# Side-chain replacements in a nanobody against a flavin reductase-like protein

The target was a flavin reductase-like domain-containing protein from Actinomycetota, possibly one domain of a longer chain. The site comprised a helix, neighbouring strands and several loops.

Target sequence: MSDAAESPTNPQYFRKVFGHLPTGVVVVTGRSLDNELVGVTIGSFASISLDPPLAGFFIGRASRSWSLMAARGKFCANVLAASQTELCWRFAKDATAGTDGSDGSVGSRFDGLEVGVSANGSPVLPDVVATIDCDVHAVHSFGDHDLVVGSVTALRTLQTDVPAMVFVQGKTGDARIIL

Starting nanobody: EVQLVESGGGLVQAGDSLRLSCTASGRLGSFSFFAWFRQAPGKEREFVSVIDWRNGVTDYADSVRGRFSISADSAKNTVYLQMNSLKPEDTAVYYCAVIEFPPGADAGSPGRYEHWGQGTQVTVSS

Backbone model:
Amino acid sequence: MSDAAESPTNPQYFRKVFGHLPTGVVVVTGRSLDNELVGVTIGSFASISLDPPLAGFFIGRASRSWSLMAARGKFCANVLAASQTELCWRFAKDATAGTDGSDGSVGSRFDGLEVGVSANGSPVLPDVVATIDCDVHAVHSFGDHDLVVGSVTALRTLQTDVPAMVFVQGKTGDARIIL
Amino acid sequence: EVQLVESGGGLVQAGDSLRLSCTASGRLGSFSFFAWFRQAPGKEREFVSVIDWRNGVTDYADSVRGRFSISADSAKNTVYLQMNSLKPEDTAVYYCAVIEFPPGADAGSPGRYEHWGQGTQVTVSS
């Protein structure tokens, strides 16, 4: 039986239904103008075009991490391995006050990580499956989200025998090839 | 075309506060970063602060973080810079500038900006 709870205008129901659609998981990383490391977990990252080489993702309008790296105009998408559930959730949360009551910064989410540097200067998370470096090409507004389109300037596969992360029904899992 | 007018500069003593305003007129894109830069005599123009016009997210140069605060009033097309605990080294001409989002890495680089205010002098006596 359908009722108001099963309406596209009910955000809980909307997310529940879309939760059945599996996604990949990337962490989009970059630097603020003051060189602070920033990152945000994205489930909507996709290739867009081969010629020119474009990729993109959707991001909430109010994202602090995206605003900070958007001011610099470039980013790296880090494709997470299935084993990297902690990184998935670490970058899904906004930076908040520290454990001693001090204000947290977006850069604190990188504490304790062996962070590399991509060809465009963006942070690279350890042991990720692949990286995709982009210059921001365009941003288009759609409701409460923006579509970010990036020109792909470099990309690499870093691991070939490690299952990539899948996100479905609010949970992380792995992507295994079935022949 | 966008025109920017700064105001609020002046002569103050070390430790004082001052608030600068920058009012924009003309067409202003919804995807804009507003920035404050400053230029001391004989020095290059340097980044001070930026605000994402759409959502109010701010960033600051390390030299002013914790002392300066940038804000916006979109109804008045105005950006403010609240400068607290002023030091003699804050003496400079302060400029506001706007760049349409996405600005690339250039939102902190003065060479990327084509729309500047005339500047307002801030002098902090020791």
């Amino acid at each position: 039986m359908s009722d108001a709870a099963e309406s596209p205008t009910n955000p809980q129901y909307f997310r529940k239904v879309f939760g059945h659609l599996p996604t990949g998981v990337v962490v989009v990383t970059g630097r603020s103008l003051d060189n602070e490391l920033v990152g945000v977990t994205i489930g909507s990252f996709a290739s867009i075009s081969l010629d020119p080489p474009l990729a993109g993702f959707f991001i909430g309008r109010a994202s602090r991490s995206w605003s900070l790296m958007a001011a610099r105009g470039k980013f790296c998408a880090n494709v997470l391995a299935a084993s990297q559930t902690e990184l998935c959730w670490r970058f899904a949360k906004d930076a908040t006050a520290g454990t001693d009551g001090s204000d947290g910064s977006v850069g604190s989410r990188f504490d304790g990580l062996e962070v590399g540097v991509s060809a465009n200067g963006s942070p690279v998370l350890p042991d990720v499956v692949a990286t995709i470096d982009c210059d921001v090409h365009a941003v288009h507004s759609f409701g409460d989200h923006d579509l970010v389109v990036g020109s792909v300037t470099a990309l690499r596969t870093l691991q070939t025998d490690v299952p990539a992360m899948v996100f479905v029904q609010g949970k992380t899992g792995d992507a295994r090839i079935i022949l | 075309e966008v025109q920017l007018v700064e105001s609020g500069g002046g002569l103050v003593q070390a430790g004082d506060s001052l608030r600068l305003s920058c009012t924009a007129s003309g067409r202003l894109g919804s995807f804009s970063f507003f920035a404050w830069f400053r230029q001391a005599p004989g020095k290059e123009r340097e980044f001070v602060s930026v605000i994402d016009w759409r959502n109010g997210v701010t960033d600051y140069a390390d030299s002013v973080r914790g002392r300066f605060s940038i804000s916006a009033d979109s109804a008045k097309n105005t950006v403010y810079l609240q400068m607290n605990s002023l030091k003699p080294e804050d003496t400079a001409v302060y400029y506001c500038a706007v760049i349409e989002f996405p600005p690339g890495a250039d939102a902190g680089s003065p060479g990327r900006y084509e729309h500047w205010g005339q500047g307002t002098q801030v002098t902090v006596s020791s």

All structures were computed, and effects on binding were judged from those models rather than measured. Residues are numbered sequentially along each chain, not by an antibody scheme. Every replacement was in the nanobody, and each mutant was built from and compared with the reference, the best design up to that point.

## 1. G108D

G108, in CDR3, grazed target L33. The mutant was predicted to bind far worse and could not be placed reliably. A charge beside leucine, or the loss of glycine's backbone freedom, may have been responsible.

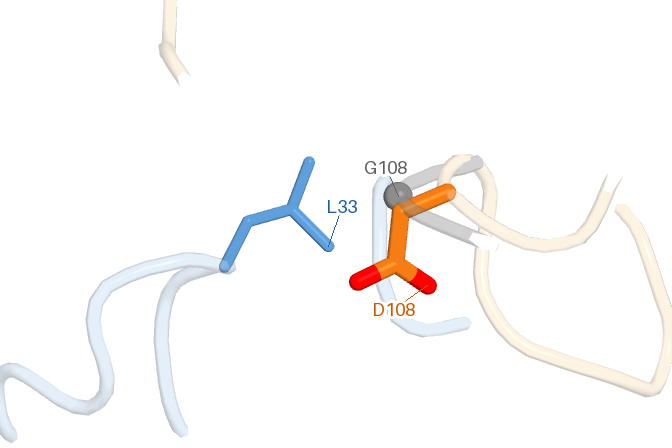
G108D beside target L33, with the old side chain gray, the new one orange and target residues blue. These views use one predicted model apiece and draw its polar contacts as dashes; the text counts only contacts that most of the models share.

## 2. P102A

P102, also in CDR3, rested against V136 and V139 on a target strand. With alanine, predicted binding was better, and P102A entered the reference. A102 only brushed target V136 and H137, while nanobody V57 gained contact with target A97. Removing the proline ring may have let the loop settle more comfortably.

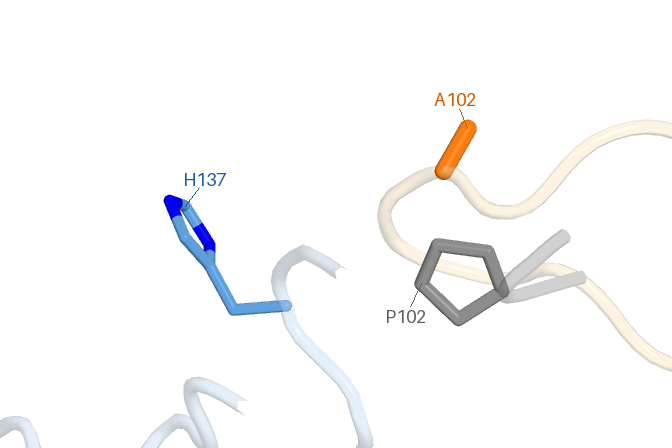
P102A near target H137, with the old nanobody overlaid on the new pose.

## 3. F33Y + W53L

F33, in CDR1, lay against A70 and A71 of the target helix; W53, in CDR2, had no lasting contact. This mutant was predicted to bind worse. Y33 hydrogen-bonded to the backbone of target S67 and A71, but its contact with A70 disappeared, as did that of nanobody V57 with target A97. The new bonds perhaps failed to repay the lost packing.

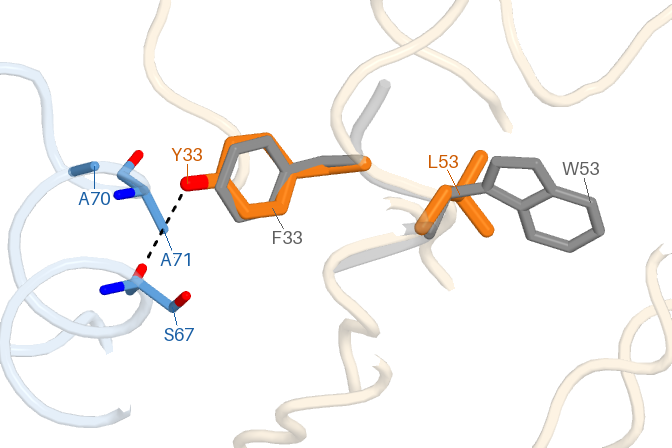
F33Y + W53L, with target S67, A70 and A71.

## 4. R54K + V57G + F101G

In CDR2, R54 formed a salt bridge with target D146, and V57 touched target R64, S67, L68 and A97. F101, in CDR3, covered target A70, V136 and V139. Predicted binding was far worse, with no dependable pose. The two glycines removed considerable nonpolar surface, a plausible cause, although no replacement was tested alone.

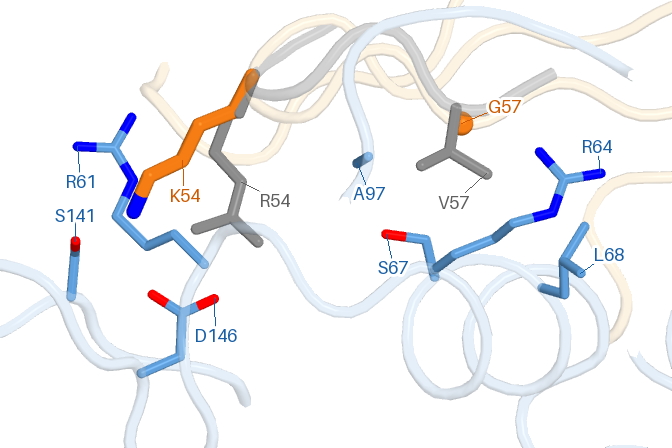
V57G and R54K overlaid on the reference pose, near target R61, R64, S67, L68 and D146.

## 5. A105P

A105, in CDR3, made glancing contact with target R72 and G73. Proline was predicted to make binding far worse, leaving the pose uncertain. So little contact was at stake that a constraint on the loop's backbone seemed the likelier cause.

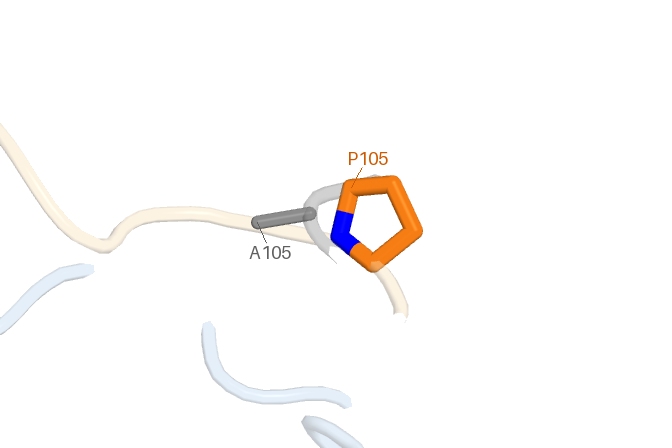
A105P, with no target residue close enough to be drawn.

## 6. F33Y + V57I

F33 touched target A70 and A71, and V57 touched target R64, S67, L68 and A97. The pair was predicted to bind far worse. Y33 kept only A71, I57 kept only R64 and S67, and nanobody D52 stopped pressing against target S67. The larger side chains apparently fitted the helix less well in this setting.

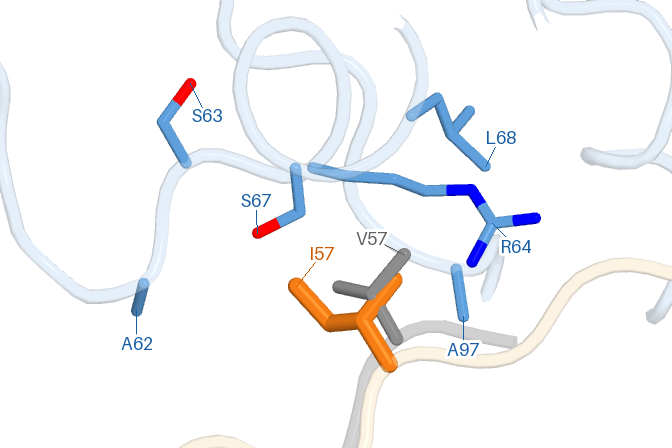
V57I among target R64, S67, L68 and A97.

## 7. F33Y + V57I + Y113T

The same two replacements on the helix-facing surface were joined by one at Y113, a CDR3 residue without steady target contact. This mutant was predicted to bind better and became the reference, carrying all three forward.

The pose shifted. Y33 met target S67, A70 and A71, I57 met R64 and S67, and the backbone of nanobody T58 hydrogen-bonded to target R64. Hydrogen bonds to target L33 and D34 were lost. Y113T alone distinguished this mutant from the preceding one, yet T113 made no steady contact either. Its effect was presumably indirect, perhaps through the shape of CDR3.

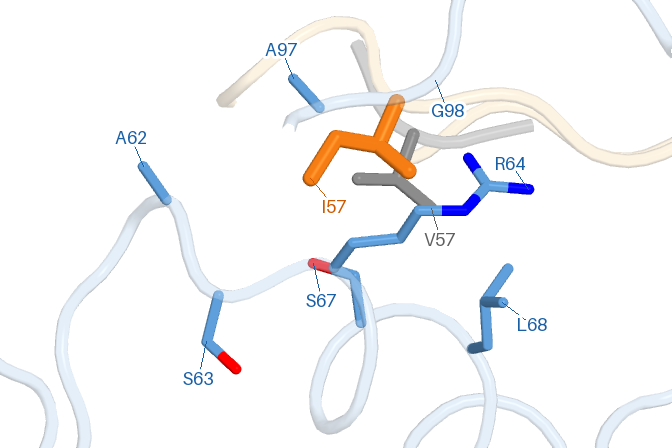
V57I with target A62, R64, S67 and L68.

## 8. R54Y + D59E

R54 paired with target D146, hydrogen-bonded to S141 and lay against the like-charged R61. D59 touched target L68, near the acidic E36. The mutant was predicted to bind far worse, and no reliable complex emerged. Tyrosine could not preserve the salt bridge, and glutamate may have carried its charge closer to E36.

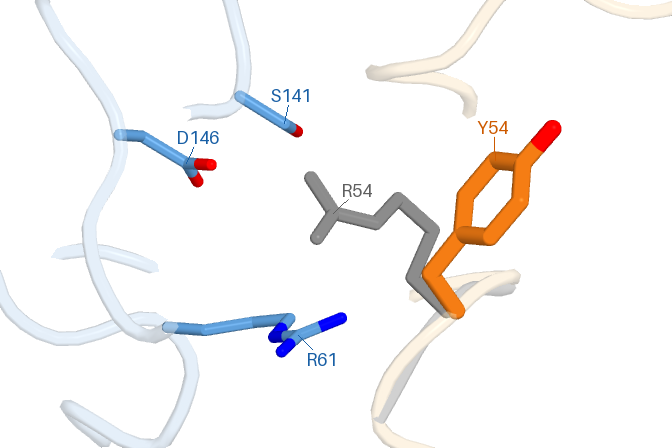
R54Y overlaid on the reference pose, with target R61, S141 and D146.

## 9. A102Q + R112L

A102 lightly touched target H137, A138 and V139. R112, in CDR3, lay along target R72 and hydrogen-bonded to the backbone of A71 and R72. Binding was predicted to be worse. Q102 found no steady partner, and L112 merely skimmed the surface. Leucine cannot donate side-chain hydrogen bonds to the end of a helix, which may explain part of the decline.

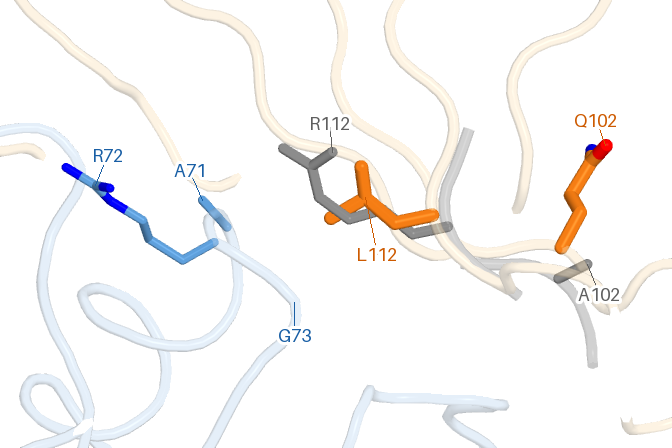
R112L and A102Q, with target A71, R72 and G73.

## 10. F31M + N55W + I99Y

F31, in CDR1, contacted target V139. N55, in CDR2, hydrogen-bonded to target S67 and the R61 backbone, while I99, in CDR3, touched target L33 and A71. Together, the replacements gave far worse predicted binding and an unresolved pose. Tryptophan was unlikely to reproduce asparagine's compact hydrogen bonding, but any of the three could have contributed.

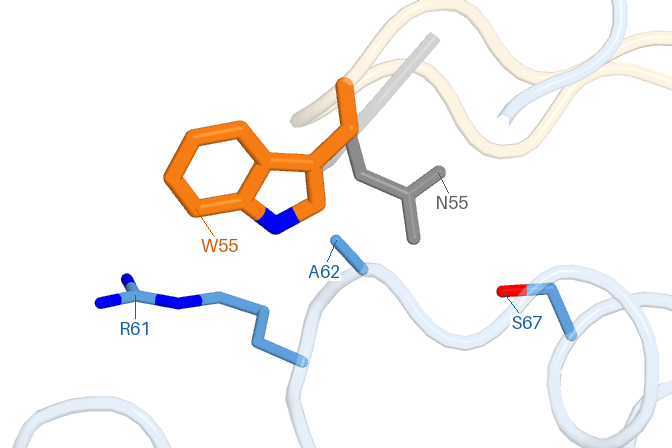
N55W overlaid on the reference pose, with target R61, A62 and S67.

## 11. F101L + P103T

F101 spanned target A70, A71, G73, V136 and V139; P103 grazed target A138, V139 and H140. The mutant was predicted to bind better, and both replacements joined the reference. L101 retained A70, V136 and V139, and the backbone of T103 hydrogen-bonded to target H140. Removing proline frees a backbone NH and may have helped CDR3 align with the strand, though leucine's share was not separable.

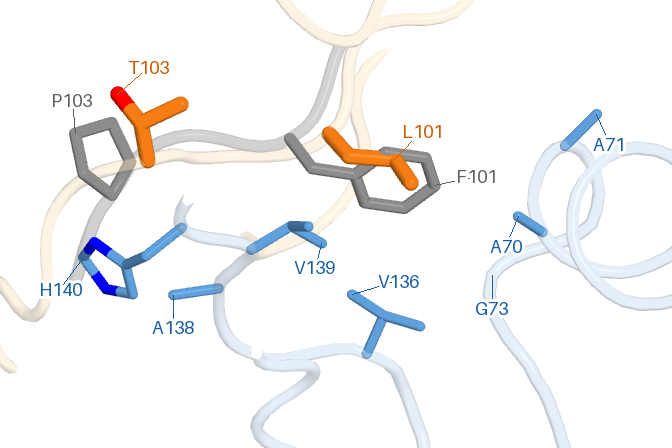
F101L + P103T, with target A70, V136, V139 and H140.

## 12. R54S + G108L

R54 still bridged to target D146, whereas G108 now had no steady contact. Far worse binding was predicted, without a trustworthy pose. Serine gave up the salt bridge, and leucine, like aspartate earlier, may have denied position 108 a conformation that needs glycine.

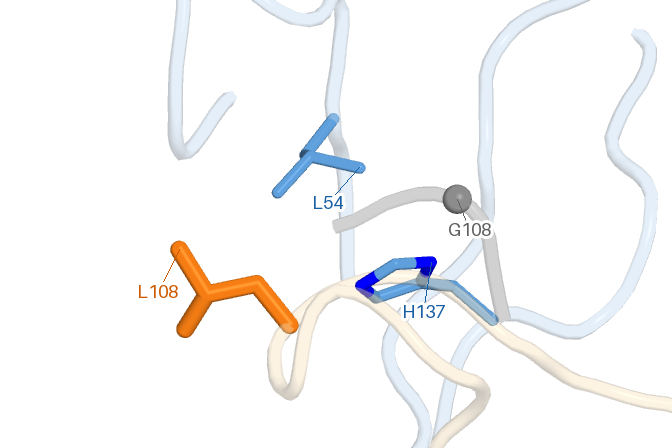
G108L overlaid on the reference pose, near target L54 and H137.

## 13. A35T + L101K + T103V

Nanobody A35, in CDR1, just reached target L33. L101 sat on target A70, V136 and V139, and T103 made its backbone bond to H140. This combination was predicted to bind far worse and had no well-defined placement. Lysine's charge on a nonpolar patch was a likely, though unisolated, cause.

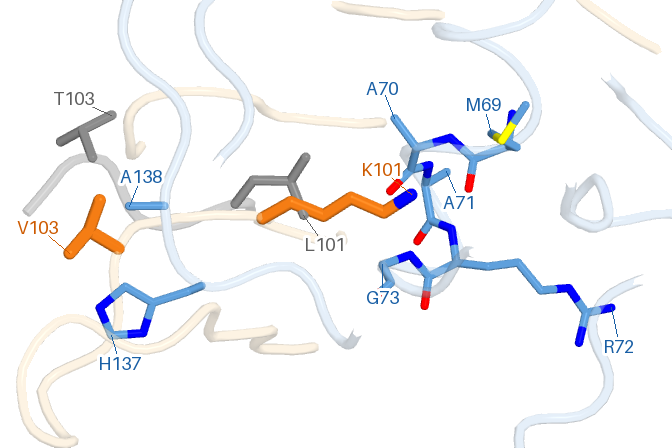
L101K and T103V overlaid on the reference pose, near target A70, A71, H137 and A138.

## 14. T103W

T103 contacted target H140 through its backbone. With tryptophan, predicted binding became far worse and the pose unreliable. The large indole ring probably could not be accommodated while the loop stayed against the strand.

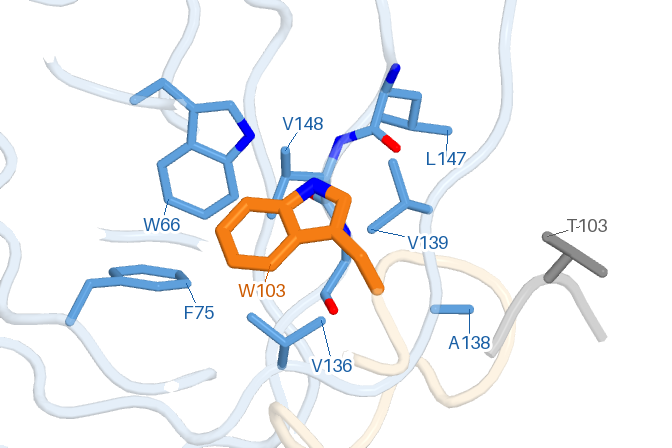
T103W overlaid on the reference pose, among target W66, F75, V136, A138 and V139.

## 15. F31Y

F31 lay across target V139, H140, S141 and D146. The mutant was predicted to bind about as well as the reference, which was retained. Y31 gained a hydrogen bond to D146 but lost contact with H140 and S141, changes that may have cancelled.

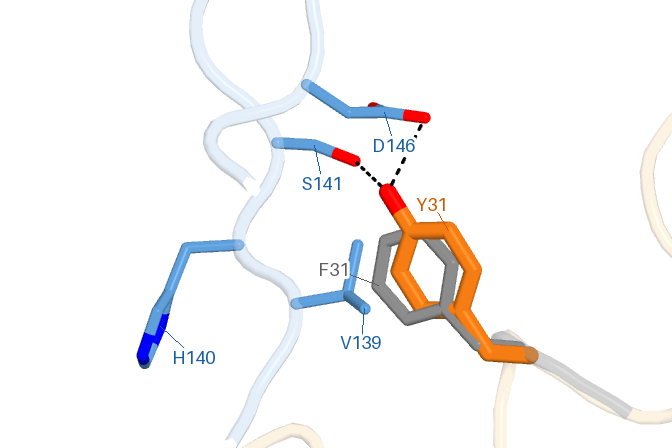
F31Y with target V139, H140, S141 and D146.

## 16. W53L + A107T

Neither W53 in CDR2 nor A107 in CDR3 had a steady target contact. The mutant was predicted to bind better, and both replacements were kept. L53 remained out of contact, and T107 only brushed target P52. Nanobody Y33 gained packing and a hydrogen bond at target S67, while L101 lost target V136. A small adjustment of the loops was possible, but the contacts offered no clear explanation.

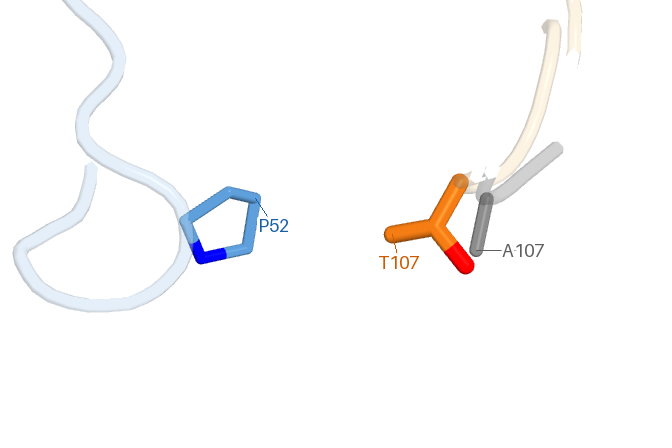
A107T beside target P52.

## What the target wanted from a binder

The best design combined F33Y, W53L, V57I, F101L, P102A, P103T, A107T and Y113T. It had a confidently modelled interface and was predicted to bind far better than the starting nanobody.

Final nanobody: EVQLVESGGGLVQAGDSLRLSCTASGRLGSFSYFAWFRQAPGKEREFVSVIDLRNGITDYADSVRGRFSISADSAKNTVYLQMNSLKPEDTAVYYCAVIELATGADTGSPGRTEHWGQGTQVTVSS

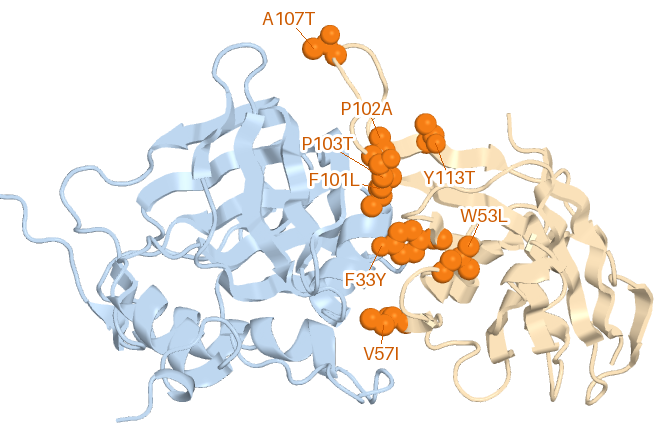
The final complex, with the target pale blue, the nanobody pale orange and side chains that differ from the start as orange spheres.

The predictions favored nonpolar side chains on the target's nonpolar patches: nanobody L101 on A70 and V139, an aromatic residue at 31 on V139, and F47, V50 and I99 around L33. Y33 and I57 lined the target helix, but were beneficial only in the company of Y113T.

Polar contacts surrounded this packing. Nanobody R54 paired with target D146 and D59 with R64; D52 bonded to S67, N55 to the R61 backbone, and R112 to the backbone of A71 and R72. Every mutant replacing R54, N55, D59 or R112 fared worse, although each carried other changes.

In CDR3, the predictions favored small, non-proline residues at 102, 103 and 105, with the final backbone hydrogen-bonding to target V139 and H137, and glycine at 108. They argued against tryptophan at 103, proline at 105 and, less conclusively, glycine or lysine at 101.